The target is the SiaC family regulatory phosphoprotein domain-containing protein from Microscilla: MDDLRMKDKEGKSYILFNRHTNLFEIYGEDSEHITAFYQQVKDWLEAYIQVSHKPISVNLQFLQYHSSSYAALLQILQLFNDLYTNKKILIMINWFINCSDMKTMKDVKTIKSKVGVLPLNILKVDKA
The starting binder, a minibinder of 63 residues: MSEEEEIEEEIEKEAKILNRMFRRKYMGFVKKNSKPSGGDEEVLENEFKKFRKDIKKFLREKR

Predicted structure:
Amino acid sequence: MDDLRMKDKEGKSYILFNRHTNLFEIYGEDSEHITAFYQQVKDWLEAYIQVSHKPISVNLQFLQYHSSSYAALLQILQLFNDLYTNKKILIMINWFINCSDMKTMKDVKTIKSKVGVLPLNILKVDKA
Amino acid sequence: MSEEEEIEEEIEKEAKILNRMFRRKYMGFVKKNSKPSGGDEEVLENEFKKFRKDIKKFLREKR
């Protein structure tokens, strides 16, 4: 099966999974359109675990986070939590957040508390 | 050396390898998209020390 490569119609959100590095990337200028990706991610992950149980790294970063994306991002991260807890696949999530964005930080901390024991790091970064 | 000690040494070795692998992928993403803030090296080190413990727990449960 091929790498996962998704881009929204406006070219502002991307999801990439490289099968050789087992790196799952969720990133872009804007998180608003991430809601459209959930079912494809779910279907792709369900197929992938039939052929691989290798560890997965997940990195998330958006220049602009929208609170309207909260539910979709939580659902996507619950997919990874299910893999970690129920399918015994080692997974680490790194979520990169602008140091000055306290509103996003509140949402991300709430999401982290809801995804159970999934290793999820909230990492503060400076944007150029 | 007991079988239990041998198993624990194997888990520790594997956890170290996996932890290093995850750290490389983190550093690759940071270089690609942004730089961490100036104080983040200590935070990063502590997070990956904690993650090594998570990996060891995961490996014990999988056995």
Every structure here, and every rise or fall in binding, is a structure prediction model's estimate for that variant; none of it has been measured.

## Variant 1

We begin with four mutations at once, L18D/N33H/F58K/E61D. L18 and N33 sit in the binder's first helix, F58 and E61 in its second. Predicted affinity falls, so the starting design remains the running best.

The explanation has to stay thin, because the model finds no placement on the target that it trusts, either for the starting design or for this variant. We therefore can't say which target residues any of the four side chains meets. What we can describe is the chemistry: L18D and F58K each replace a nonpolar side chain with a charged one, N33H brings in an aromatic ring that can also hydrogen bond, and E61D only shortens an acid. The two new charges may be the costly part, but that is an inference, and nothing here separates the four.

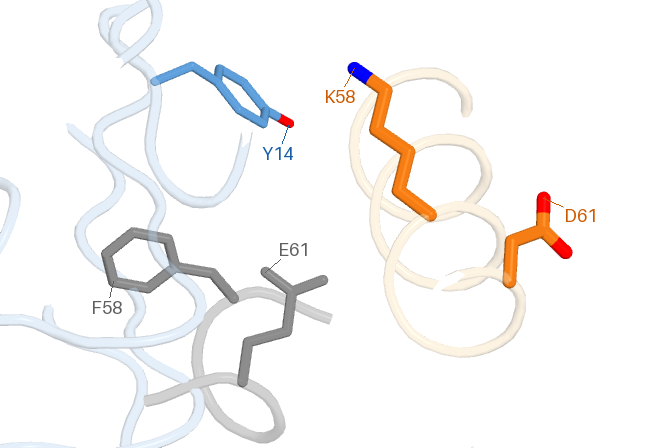
Close-up of F58K and E61D near the target's Y14, with the old binder laid onto the new pose; old side chains are gray, new ones orange and target residues blue. In every panel, a dashed line is a polar contact in that particular model; the text follows the consensus of the predictions, so the two can differ.

## Variant 2

Next, again from the starting design, comes L18F/F29L/E47W/F51I. The first two mutations are in helix 1, the last two in helix 2. Predicted affinity falls here too, and nothing is carried forward.

All four new side chains are nonpolar or largely so. L18F and E47W add bulk and a ring, while F29L and F51I take a ring away. Once more there is no trustworthy placement before or after, so the contacts can't tell us why the variant does worse, or which mutation matters.

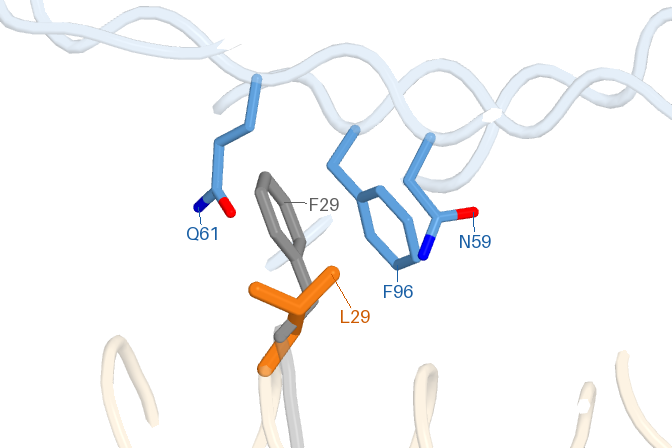
Close-up of F29L near the target's N59, Q61 and F96, with the old binder laid onto the new pose.

## Variant 3

Now a single mutation, N33H, at the far end of helix 1, close to the loop that joins the two helices. Predicted affinity rises by a large margin, and N33H becomes the running best.

The model now settles on a confident placement. In it, H33 hydrogen bonds to the target's Y14 and rests against both Y14 and Y27. Asparagine can hydrogen bond as well, but it has no ring; histidine offers both a polar group and an aromatic face, which plausibly suits a spot lined by two tyrosines. The same mutation was present in the first variant, alongside three others, and brought no such gain there.

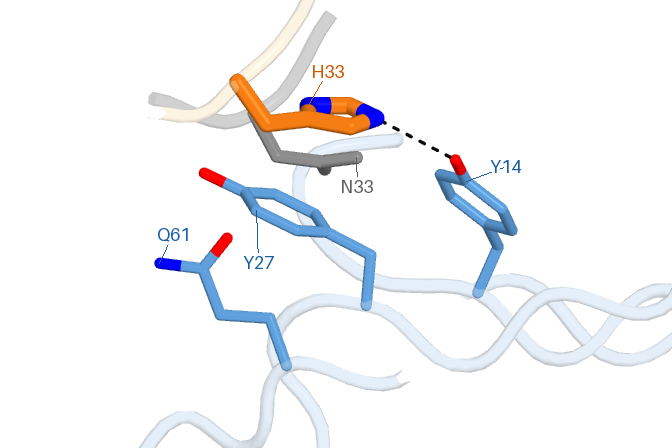
Close-up of N33H beside the target's Y14, Y27 and Q61.

## Variant 4

On the new running best we try K25Q/Y26R/M27E/S37T: three neighbors in the middle of helix 1, plus one residue in the loop. Predicted affinity falls sharply, and the running best stays as it was.

Before the change, K25's side chain hydrogen bonds to the backbone of the target's T21 and lies against L23 and S57, while its own backbone hydrogen bonds to N59. Q25 keeps both of those hydrogen bonds and adds one to S57. Y26 covers F96 and L123; R26 covers N94 and F96 instead. M27 has no lasting contact, and neither does E27. S37 sits at the fringe of K124, V125 and D126, whereas T37 reaches C99 and V125.

The clearer losses are elsewhere: M21 leaves P55, and F22 leaves L90 and I91. Losing that nonpolar contact may account for part of the drop, though the variant can't say which mutation causes it.

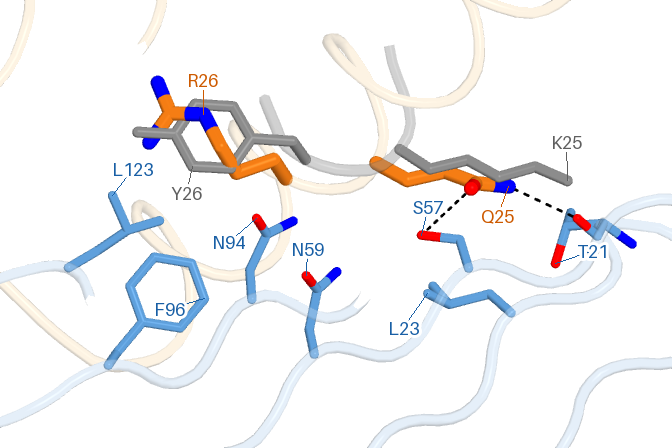
Close-up of K25Q and Y26R, with the target's T21, L23, S57, N59, N94, F96 and L123.

## Variant 5

Here one of those four mutations stands alone: Y26R, in helix 1. Predicted affinity hardly moves, and the running best is kept.

Y26 rests on the target's F96 and L123. R26 gives up F96, holds on to L123 and picks up N94. Arginine's long side chain has a nonpolar stretch before its charge, which may be enough to stand in for the tyrosine. So Y26R by itself does not reproduce the sharp fall of the previous variant.

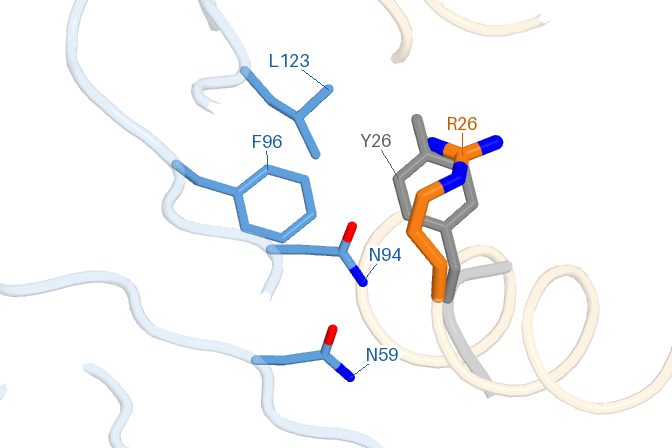
Close-up of Y26R among the target's N59, N94, F96 and L123.

## Variant 6

One position earlier in helix 1, we test K25L alone. Predicted affinity falls sharply, and K25 stays in the running best.

The leucine still lies against the target's L23 and S57, and the backbone at this position still hydrogen bonds to N59. What disappears is the side chain's hydrogen bond to the backbone of T21, since leucine has no polar group to make it. That is the likeliest local reason for the fall. Other contacts shift as well: M21 loses P55, F22 loses I91 and F29 loses Y27, while L44 gains L123.

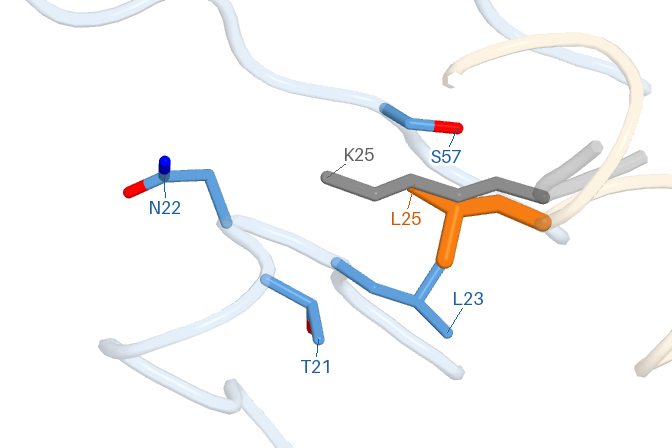
Close-up of K25L with the target's T21, N22, L23 and S57.

## Variant 7

In helix 2, the mutation is I55V, which trims a nonpolar side chain by a single carbon. Predicted affinity falls sharply, and the isoleucine stays.

Both versions rest on the target's L90. Around them, the binder's F22 loses I91 and its L18 gains the target's P55. Valine is a little smaller and may fill the space less well, but these contacts don't really explain so large a drop.

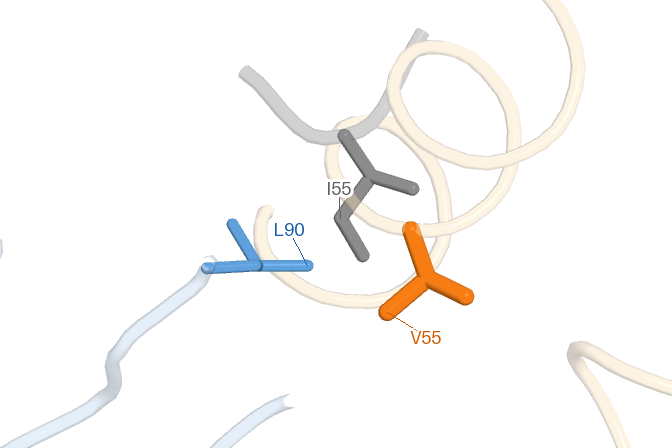
Close-up of I55V at the target's L90.

## Variant 8

The next variant is K25L/F29I/P36D/F58Y, spread over helix 1, the loop and helix 2. Predicted affinity falls sharply, and none of the four is kept.

In the running best, F29 touches the target's E25, Y27, N59, Q61 and F96, and F58 touches Y84, K88, I89 and L90. P36 has no lasting contact. With the four mutations together, the model no longer trusts any placement, so there are no new contacts to compare.

K25L alone already costs a great deal, yet that variant kept its placement. The further loss may reflect F29 giving up its ring, but P36D and F58Y arrive at the same time, so this remains a guess.

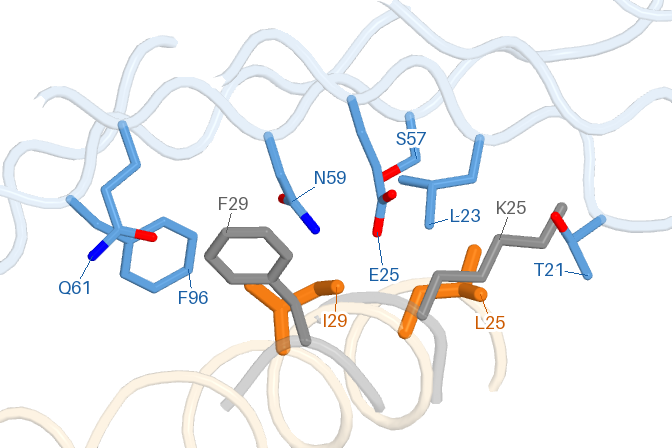
Close-up of K25L and F29I, with the target's T21, L23, E25, S57, N59, Q61 and F96.

## Variant 9

We stay with the running best and try F29Q/S34I/D54Q/F58T. F29 is in helix 1, S34 at the start of the loop, D54 and F58 in helix 2. Predicted affinity falls sharply, and again the confident placement is gone.

The mutations remove F29 and F58, with the broad contacts just described. They also remove S34, which hydrogen bonds to the target's Q61 and touches F96, and D54, which hydrogen bonds to Y84. Replacing two large aromatic side chains with smaller, polar ones is the most plausible cause, though the four can't be told apart.

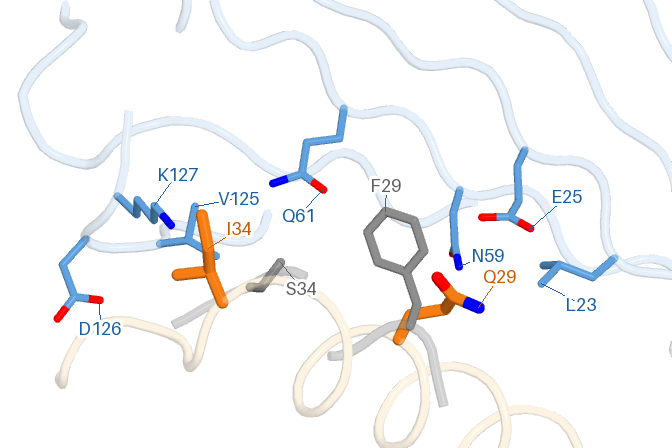
Close-up of F29Q and S34I near the target's L23, E25, N59, Q61, V125, D126 and K127.

## Variant 10

A single mutation follows: K32A, near the end of helix 1. Predicted affinity stays about the same, and the running best keeps its lysine.

K32 forms a salt bridge with the target's E25, and A32 makes no lasting contact at all. An attraction between opposite charges disappears at almost no predicted cost. One possible reason is that water already satisfies both charges well when they are apart, so pairing them gains little.

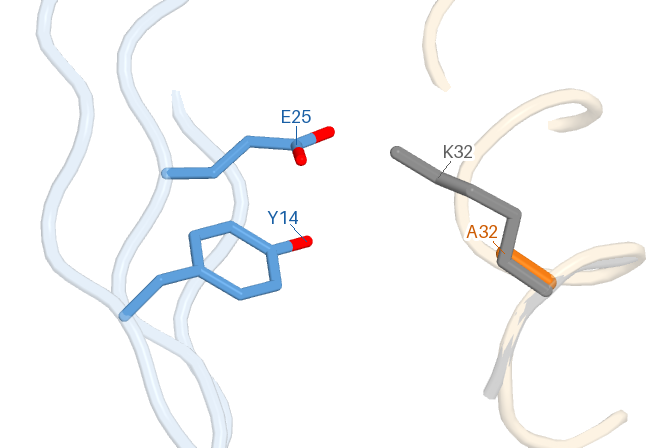
Close-up of K32A with the target's Y14 and E25.

## Variant 11

Y26D/F29T/H33T/V43W changes three contact residues in helix 1 and one residue at the edge of the interface in helix 2. Predicted affinity falls sharply, and the running best stands.

Y26 had been covering the target's F96 and L123, F29 its wide patch around F96, and H33 the pair Y14 and Y27. V43 only grazes L123. The variant has no trusted placement. Three aromatic side chains give way to small or acidic ones, which probably strips away much of the contact surface. Y26R was tolerated, but aspartate is shorter and carries the opposite charge, so that result does not clear Y26D.

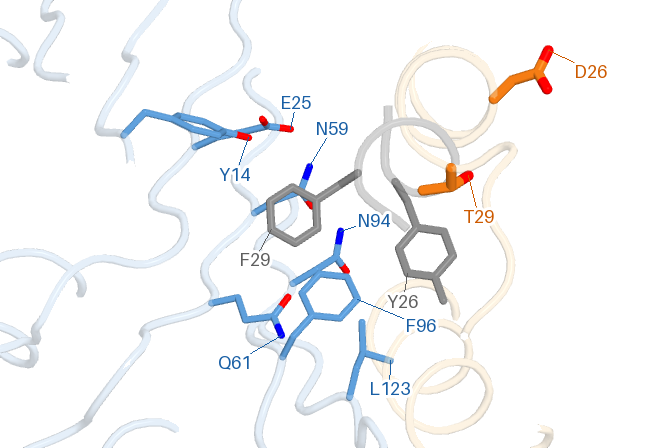
Close-up of Y26D and F29T, with the variant laid onto the earlier design's pose, near the target's Y14, E25, N59, Q61, N94, F96 and L123.

## Variant 12

Now F22M, alone, in helix 1. Predicted affinity falls sharply, and F22 stays.

F22 touches six target residues: P55, I56, S57, L90, I91 and M92. With methionine there, the model loses its confident placement altogether. Methionine is nonpolar too, so greasiness alone does not seem to be enough; the flat, rigid ring is probably what this pocket of mostly nonpolar residues favors.

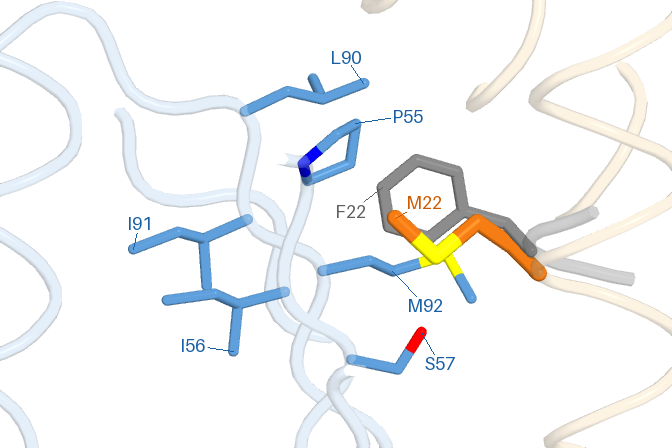
Close-up of F22M among the target's P55, I56, S57, L90, I91 and M92.

## Variant 13

The next four are S34M/D40N/E41K/E47T, two in the loop and two in helix 2. Predicted affinity rises, and all four mutations enter the running best.

S34 gives up its hydrogen bond to the target's Q61, but M34 still touches F96 and adds V125. D40 is only marginally near K124, and N40 has no lasting contact. Position 41 makes none in either form. E47 rests on N121, while T47 just skims M92, N121 and L123. Elsewhere, K25 gains T21 and M21 loses P55.

The longer nonpolar side chain at 34, facing F96 and V125, is a reasonable candidate for the gain. Still, the mutations come as a set, and no variant isolates one of them.

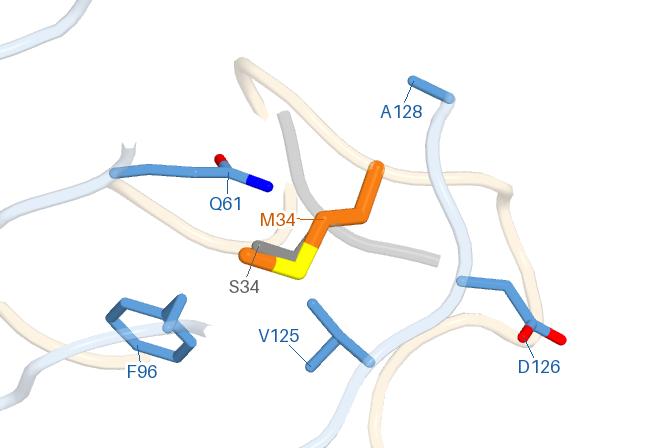
Close-up of S34M with the target's Q61, F96, V125, D126 and A128.

## Variant 14

On this new running best we place L18F/F29R/K32R/F48A, three in helix 1 and one in helix 2. Predicted affinity falls sharply, and nothing is carried forward.

L18 rests on the target's L90, F29 on E25, N59, Q61 and F96, and F48 on M92, while K32 pairs with E25. The mutated binder has no trusted placement. K32R preserves the positive charge, so suspicion falls more on the loss of nonpolar surface at F29 and F48, though L18F can't be excluded.

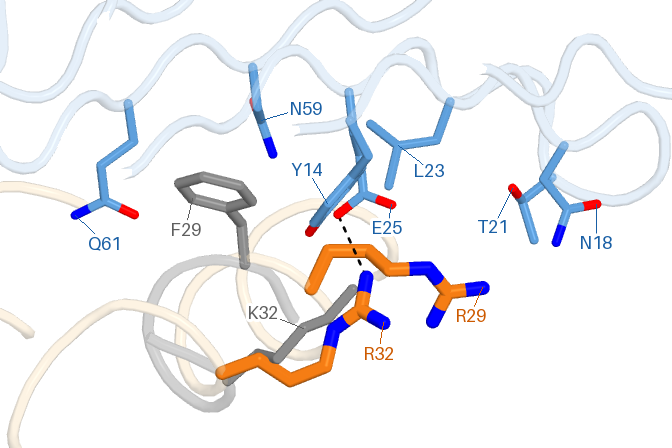
Close-up of F29R and K32R near the target's Y14, N18, T21, L23, E25, N59 and Q61.

## Variant 15

K25Y/H33Q/D54G/K62A comes next, with two mutations in each helix. Predicted affinity falls sharply, and the running best is unchanged.

This time there are contacts to compare. Y25 keeps the side chain's hydrogen bond to the backbone of T21, but it loses L23 and S57, and the backbone hydrogen bond to N59 goes as well. Q33 still touches Y27 but loses Y14 entirely, hydrogen bond included. D54, which had been resting on P119, becomes a glycine with nothing to offer. K62 was only at the margin of K88, and A62 makes no contact. F51 also lets go of L90, while T47 gains N121.

The losses at 25 and 33 look the most substantial, but their shares can't be separated.

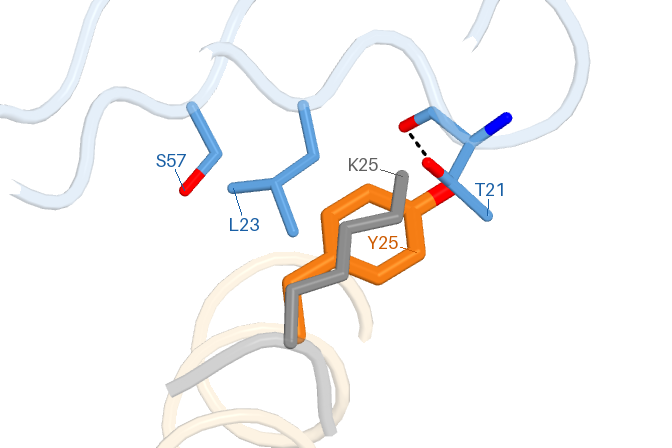
Close-up of K25Y with the target's T21, L23 and S57.

## Variant 16

E4K reverses a charge near the start of helix 1. Predicted affinity is essentially unchanged, and the running best keeps E4.

Neither side chain has a lasting contact with the target. Position 4 appears to lie too far from the interface for its charge to matter much.

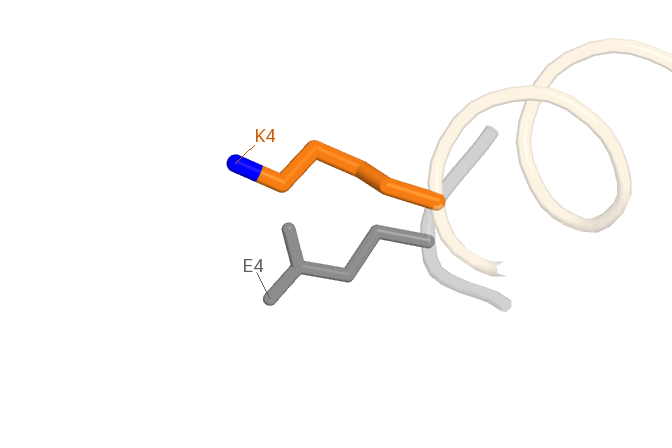
Close-up of E4K, where no target residue is close enough to be drawn.

## Variant 17

Last comes F51N, in helix 2. Predicted affinity falls, plainly though not as steeply as in many of the earlier variants, and F51 remains.

F51 rests on the target's L90, M92 and P119; N51 keeps only M92. F22 also loses P55 and I56. A small polar side chain is a poor substitute for a large nonpolar one among these neighbors, which is probably why the variant does worse.

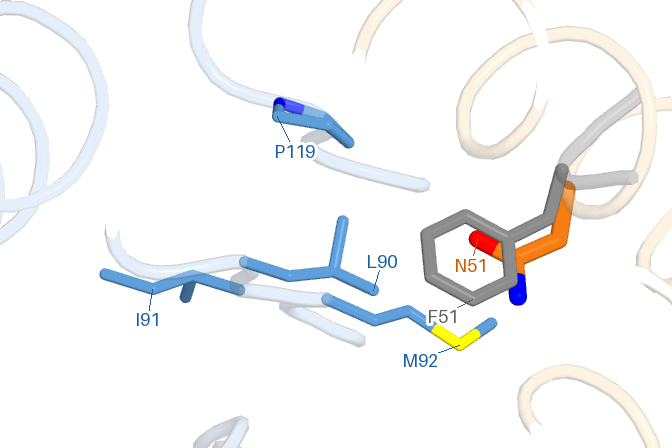
Close-up of F51N with the target's L90, I91, M92 and P119.

## The final design

The overall best is the starting design with N33H and then S34M/D40N/E41K/E47T. Its predicted affinity is far above that of the start, and its modelled placement is confident.

The final sequence: MSEEEEIEEEIEKEAKILNRMFRRKYMGFVKKHMKPSGGNKEVLENTFKKFRKDIKKFLREKR

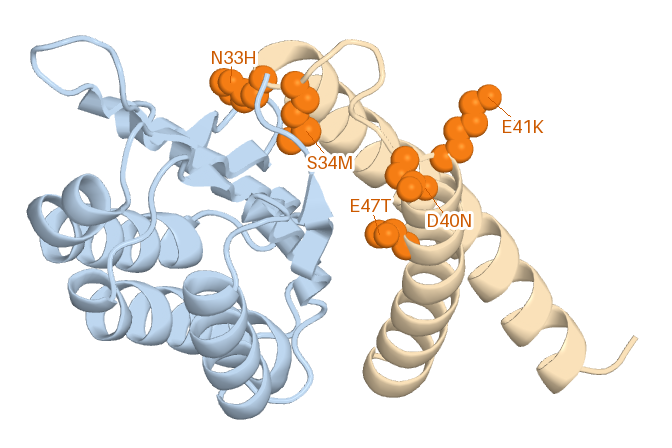
The whole final complex, target in pale blue and binder in pale orange, with the side chains that differ from the start as orange spheres.

## What this target favors

The predictions favor a binder that lays nonpolar and aromatic side chains across the target, with a few well-placed polar contacts.

F22 is the clearest case: it needs its aromatic ring against P55, I56, S57, L90 and M92, and even methionine fails to replace it. F51 should stay large and nonpolar against L90, M92 and P119. I55, on L90, is best left as isoleucine, though the contacts don't show why valine costs so much. F29 and F58 make broad contacts, and every variant that changes them does worse, but always in company with other mutations, so their importance is likely rather than shown.

Two positions call for polar groups. At 33, histidine meets Y14 and Y27 with both a ring and a hydrogen bond. At 25, lysine reaches the backbone of T21, and leucine, which can't, is costly.

Other positions are more forgiving. Y26 can become arginine, K32 can lose its salt bridge with E25, and E4 can switch charge, all with little predicted effect. Methionine at 34 is promising beside F96 and V125, but its benefit is not separated from that of its three companions.

What to avoid, then, is trimming or polarizing the nonpolar side chains that face L90, M92 and their neighbors, and giving up the hydrogen bonds to T21 and Y14.